# Editing a minibinder against a Bacillota sensor histidine kinase

Target, a sensor histidine kinase sequence from Bacillota: MVDELRHLSKYDSERTKLELANIRLDELLESIIYNYQVQAFEKNIEIHSQIEPVIALVDEKKFSQVLINLLSNAIKYTNVGGVITVMCHSDEQHIYIKVVDNGIGIPEVDLKHIFERFYRVDKSRSKETGGIGVGLTIAKSIVEAHGGLLSVKSEVGIGSEFMIQLKII

Starting binder, 64 residues: MTVLERLRRRAVEAFLRLARRKGYRLESEEDRRYFVELRLRRPDGVRILEVHVPSRLAREEARR

In silico complex, binder last:
């Protein structure tokens, strides 16, 4: 198991060579929100956005996968009537993308495992929500391939914040 | 009317039909850079709906 996962991770890295281009992250985020807004509304989830115009050097297809995984997970784990906020901004050194929800949160014991393949935070709900760990593992791998960082802050009963940090070149 | 404006109007009308079925009344509508903001009222509170139509989609539609 461990050797297989380590081998698979190395193998995936060699096979996922990035096709980098200058991409309008604000437009990419707008498209991702567009694709999920009906689903969120049907669940009575508000999606709020605080998106600045930002250009990043990314593989658009793979980075779209990251954003889809983060937003779809937020919708799955946010309770009916909840709020998801999508943020994008930059400073002089970094680009920040955040997906913040006021959902159920992630217990501290599970935080160290949520990026592991096949990890399930809530075993009774993960089948219904499509396996949170698989999507986050892929998302983390793609962000790291871009030289970035994918991190999480969470508290049970308050919600979660997933943050992507990319260097400005 | 631009293609983006037509697509936004269509999307807003679709969302307003869904909102009315859920018991909401439209309180206000404001056009923003990336979305139309709808303020929806029901006796139990107010909800803010951002209706997004990507600029990229409108540009692609305009080319056809």

The site on the target has a helical face, including D26, E27, E30, I33, Y34, Q37, V38 and F41, and a neighbouring strand running from E46 to S49. The binder meets it with two helices, a small sheet and the connecting loops. Nothing here is measured in a lab: the structures and the effect of each edit are all computer predictions.

## H52R

H52R is a large predicted loss for binding. The binder's loop residue H52 rests against target I33 and makes a backbone hydrogen bond to Q37. With arginine, no reliable bound structure emerges, so the longer side chain may simply not fit.

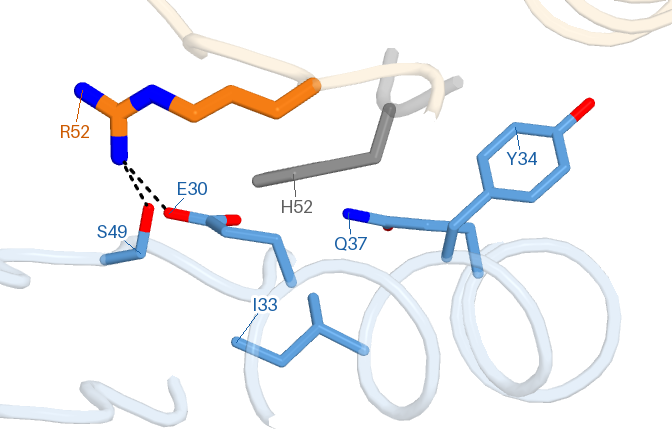
H52R near target I33 and Q37, with old side chains in gray, new ones in orange and target residues in blue. Dashes in these pictures mark polar contacts in a single prediction; a bond that most other predictions lack is treated as absent in the text.

## F15I/A19D

Predicted binding, given F15I/A19D, drops sharply. In the binder's first helix, F15 covers target Q37, V38 and F41, and A19 also touches F41. The variant cannot be placed with confidence. Putting a charge against an aromatic ring is a plausible cause, but the two edits aren't tested separately.

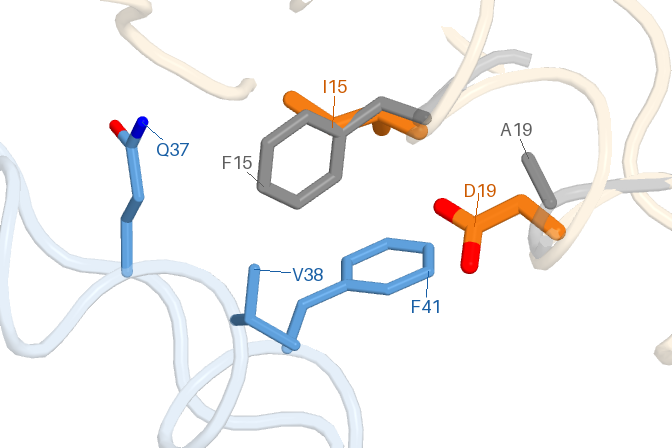
F15I/A19D laid onto the earlier pose, beside target Q37, V38 and F41.

## E50K

On this prediction, E50K would make binding much weaker. E50, on the binder's third strand, lies against target H48 and hydrogen-bonds to S49, including its backbone. Lysine leaves the binding mode uncertain, probably because its amine cannot accept hydrogen bonds as a carboxylate does.

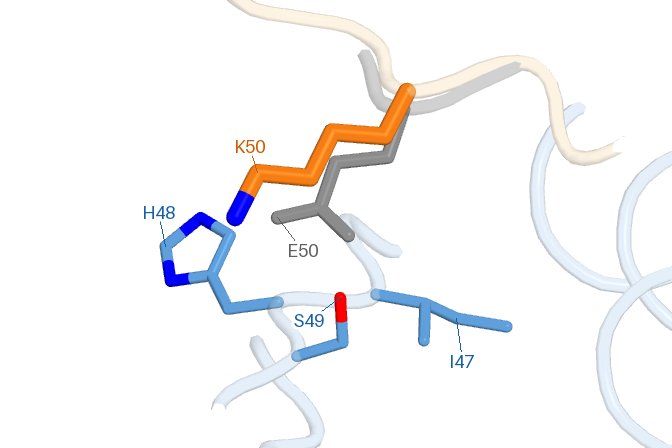
E50K beside target I47, H48 and S49.

## F15N/L18I

With F15N/L18I in place, the target is predicted to be engaged worse than by the best design so far, still the starting one. Binder N15 only grazes the patch that phenylalanine covered. Binder I18 keeps leucine's contact with target F41 and adds V38, while binder P54 loses target E30. The small, polar asparagine is the likelier culprit, though it isn't isolated.

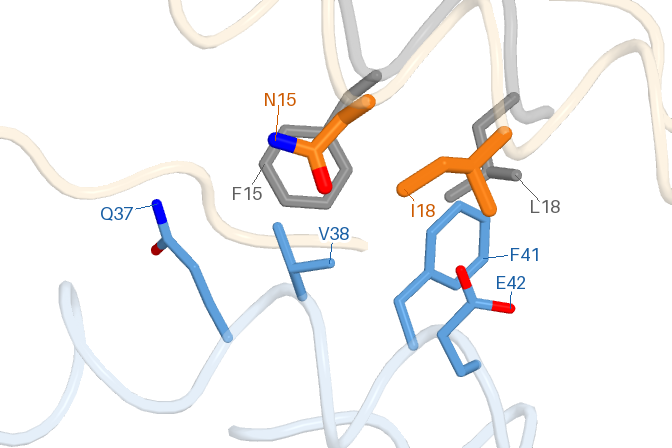
F15N/L18I near target Q37, V38, F41 and E42.

## F15M/Y34H

F15M/Y34H is a predicted gain for binding, and both edits carry forward. Binder M15 stays against target V38 and F41 but gives up Q37. The binder's loop residue Y34 touched and hydrogen-bonded to target D26, whereas histidine just brushes E30.

Elsewhere, binder I48 gains a backbone hydrogen bond to target H48. The pair may let the strands settle together better, but neither edit can take the credit alone.

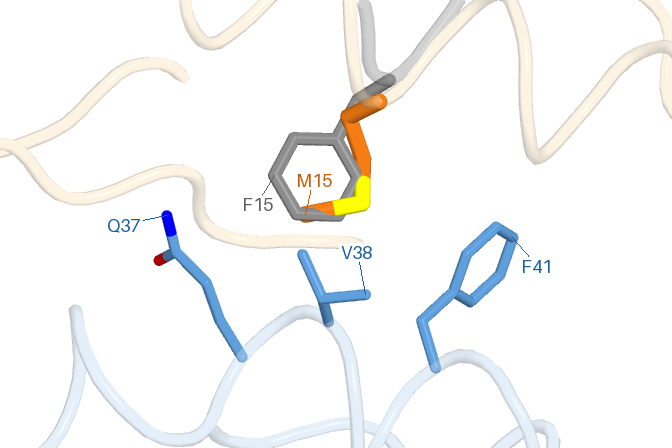
F15M beside target Q37, V38 and F41.

## L57F

Modelled binding, given L57F, drops. Leucine and phenylalanine at this position in the binder's second helix both lie against target Y34. However, binder I48 loses its bond to target H48, and binder E50 sits less closely against target S49. The bulkier ring may nudge the binder out of place.

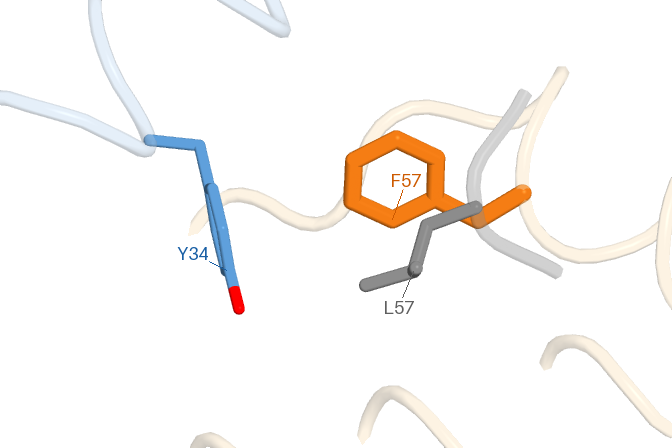
L57F beside target Y34.

## S55R

On this prediction, S55R would make binding stronger, so it is kept. Serine, in the binder's second helix, hydrogen-bonds only to target E30. Arginine retains the backbone bond, lies along E27 and forms salt bridges with D26, E27 and E30. Binder L18 also picks up target V38.

A long, positive side chain suits this acidic cluster. That apparently outweighs the nearby like charge of target R24 and the loss of the bond between binder I48 and target H48.

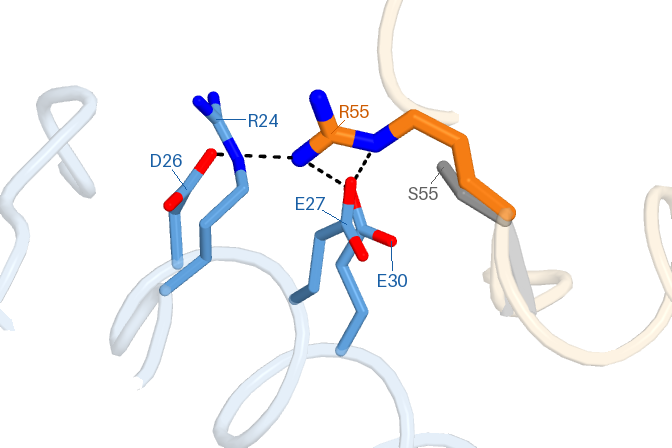
S55R near target R24, D26, E27 and E30.

## H52D

With H52D in place, the modelled target is engaged far worse than by the best design so far. Aspartate loses histidine's contacts with target I33 and Q37 and brings a negative charge close to E30. Binder E50 gains a backbone bond to target Q37, but binder M15 and K22 lose contacts. Since arginine also fares badly here, histidine's shape and largely neutral ring probably both matter.

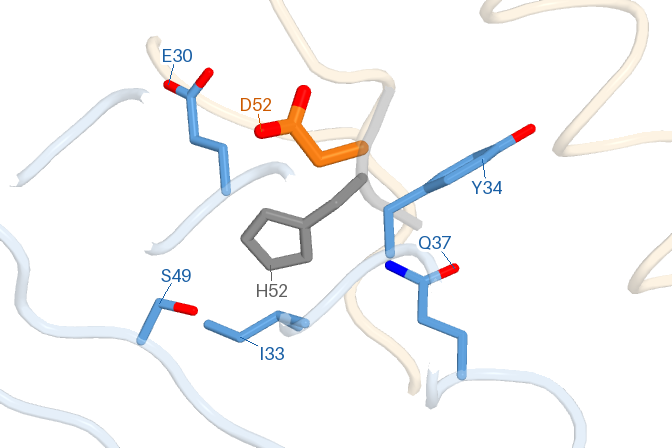
H52D near target E30, I33 and Q37.

## F35H/E50R

F35H/E50R is a large loss for predicted binding. The binder's loop residue F35 only skims target S49, and histidine makes no lasting contact. Binder R50 hydrogen-bonds to target H48 but loses glutamate's bonds to S49. The E50K result points to position 50, although F35H could contribute.

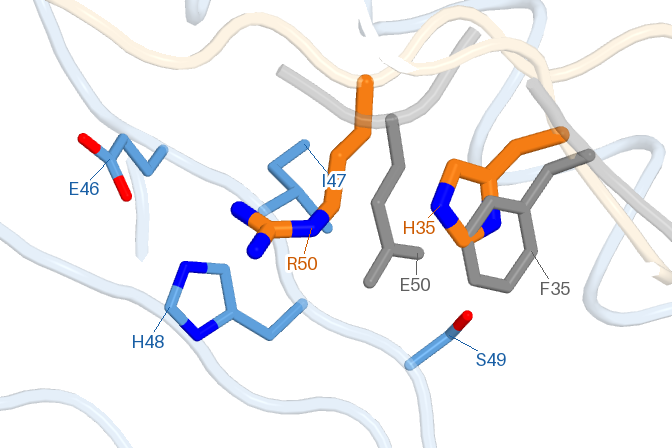
F35H/E50R near target E46, I47, H48 and S49.

## Y24K

Binding, given Y24K, is expected to drop. The binder's loop tyrosine leans on target F41, and lysine trades that for a hydrogen bond to N44. Meanwhile binder K22 loses its own bond to N44, and binder M15 leaves target V38. The edit seems to give up aromatic contact for little net polar gain.

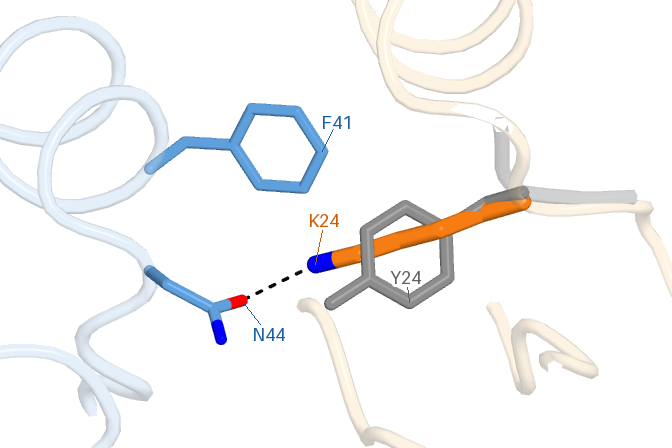
Y24K beside target F41 and N44.

## E50Y

On this prediction, E50Y would make binding much weaker. Tyrosine still touches target H48 but loses glutamate's contacts with S49. New hydrogen bonds from binder H34 to target E30 and binder H52 to target S49 don't make up the difference. Tyrosine is uncharged, so the trouble at this position looks like the missing carboxylate more than an added positive charge.

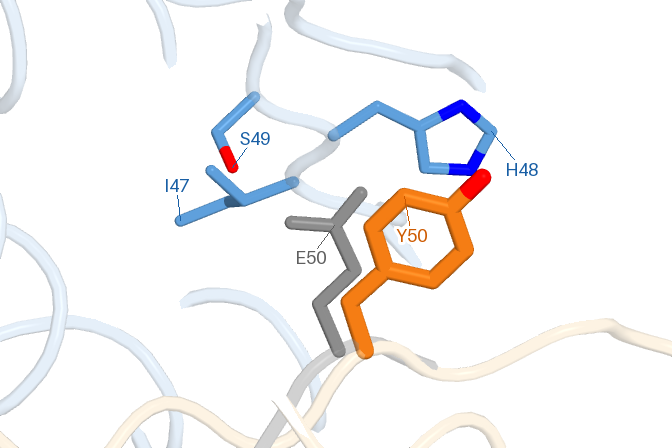
E50Y beside target I47, H48 and S49.

## R47K

With R47K in place, the target is predicted to be engaged better than by the best design so far, and the edit stays. On the binder's third strand, lysine keeps arginine's salt bridge with target E46 and its hydrogen bonds to the backbones of N44 and G81. It now nestles against N44 instead of G81.

Binder I48 regains its bond to target H48, binder L49 reaches target E46, and binder M15 reaches target Q37, though binder L18 leaves target V38. The smaller charged tip may let the strands sit closer.

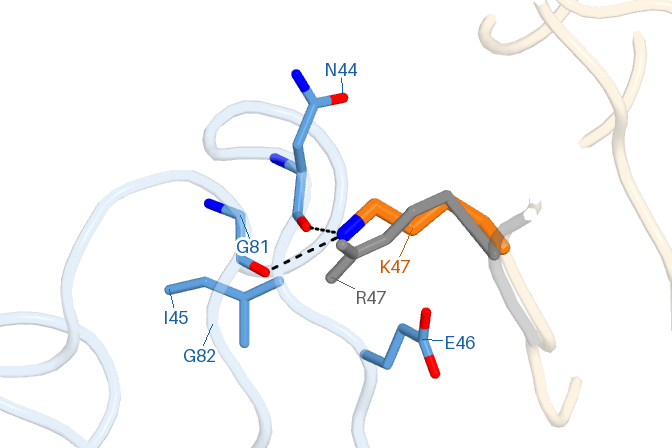
R47K near target N44, E46 and G81.

## V51F

V51F is a large computed loss for binding. Valine, on the binder's third strand, hardly reaches target Q37, while phenylalanine presses on both Q37 and Y34. Further along, binder K22 loses its hydrogen bonds to target E42 and N44, and binder K47 loses its bond to N44. The ring may act as a wedge, adding local contact while prying away that end of the interface.

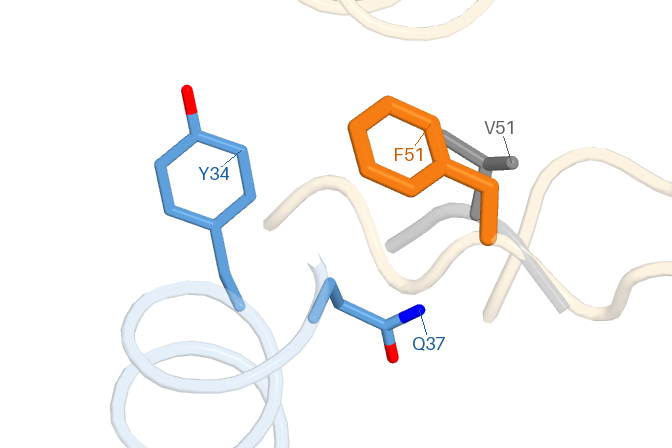
V51F beside target Y34 and Q37.

## K47L/P54E

Predicted binding, given K47L/P54E, drops steeply, and no dependable complex is found. Leucine cannot supply binder K47's salt bridge or side-chain hydrogen bonds. The binder's loop residue P54 sits against target E30, S31 and Y34, so glutamate there would put acid beside acid. Either edit could be responsible.

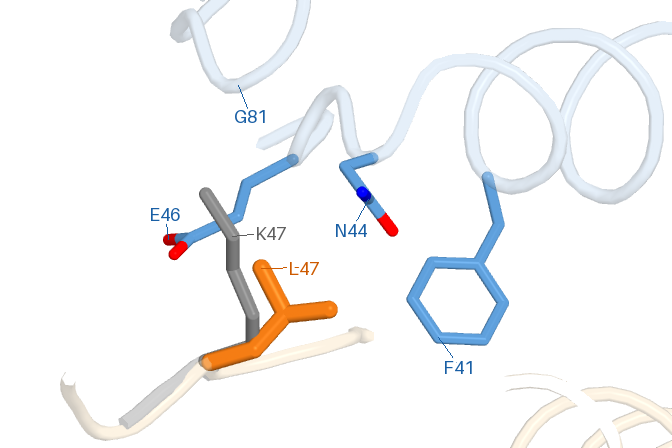
K47L laid onto the earlier pose, near target N44, E46 and G81.

## R42E

On this prediction, R42E would make binding weaker. Arginine, on the binder's second strand, only brushes target N44, and glutamate has no stable contact. Binder Y24 gains a bond to N44, but the contacts that binder M15, I48 and L49 gained with R47K disappear. Direct contacts don't explain this, though making the binder less positive against an acidic site may play a part.

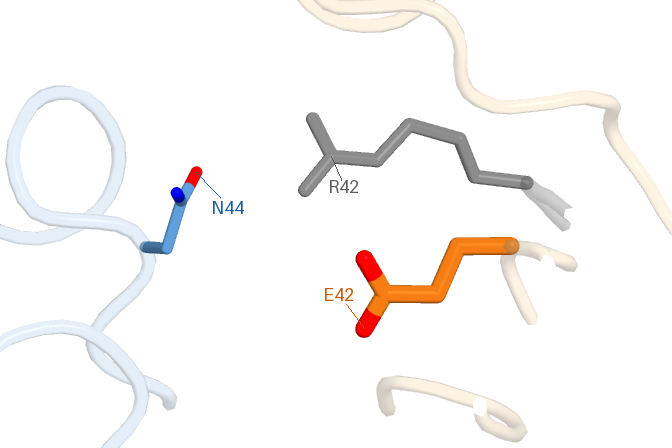
R42E beside target N44.

## K47P

With K47P in place, the target is predicted to be engaged far worse than by the best design so far, with no convincing bound arrangement. Proline removes the charged group that reaches target N44, E46 and G81. It also lacks a backbone NH and tends to disrupt strands, so it may disturb the pairing of neighbouring binder I48 with the target.

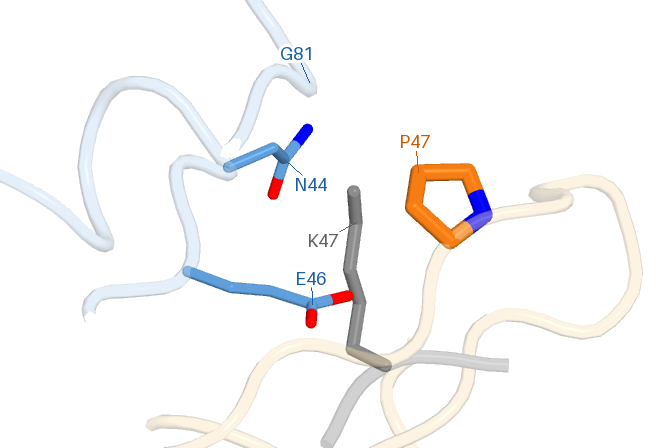
K47P laid onto the earlier pose, near target N44, E46 and G81.

## The resulting binder

The best design overall carries F15M/Y34H/R47K/S55R. It is predicted to bind far better than the starting design, with a confidently modelled interface.

Final binder: MTVLERLRRRAVEAMLRLARRKGYRLESEEDRRHFVELRLRRPDGVKILEVHVPRRLAREEARR

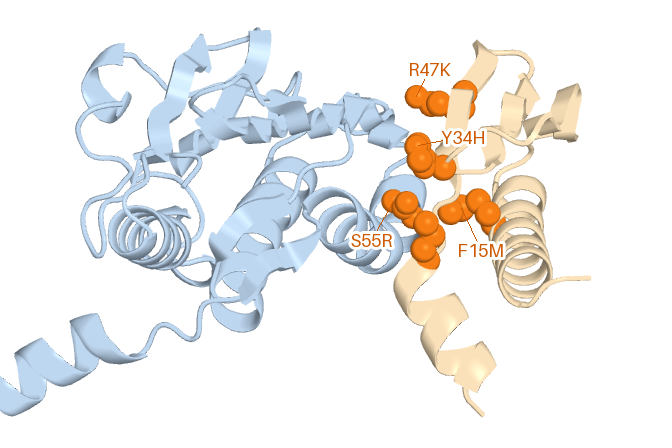
The final complex, with the target in pale blue, the binder in pale orange and the changed side chains as orange spheres.

## What this target wants

The predictions favor nonpolar cover for target V38 and F41. Binder M15, L18, A19, Y24, L40 and L49 surround F41, and the designs that put asparagine or a charge in these positions fare worse.

Along the target's strand, they favor backbone pairing through binder I48, flanked by specific polar groups. Binder position 47 does best with lysine, facing target N44, E46 and G81. Position 50 does best with glutamate, bonded to target S49.

At the acidic cluster of target D26, E27 and E30, they favor a long positive side chain such as binder R55. Nearby, binder H52 suits target I33, while binder P54 and L57 cover target Y34.

The predictions argue against acids near target E30, proline at binder position 47, reversing the charge of binder R42, and phenylalanine at binder positions 51 or 57, where extra bulk comes with lost hydrogen bonds elsewhere.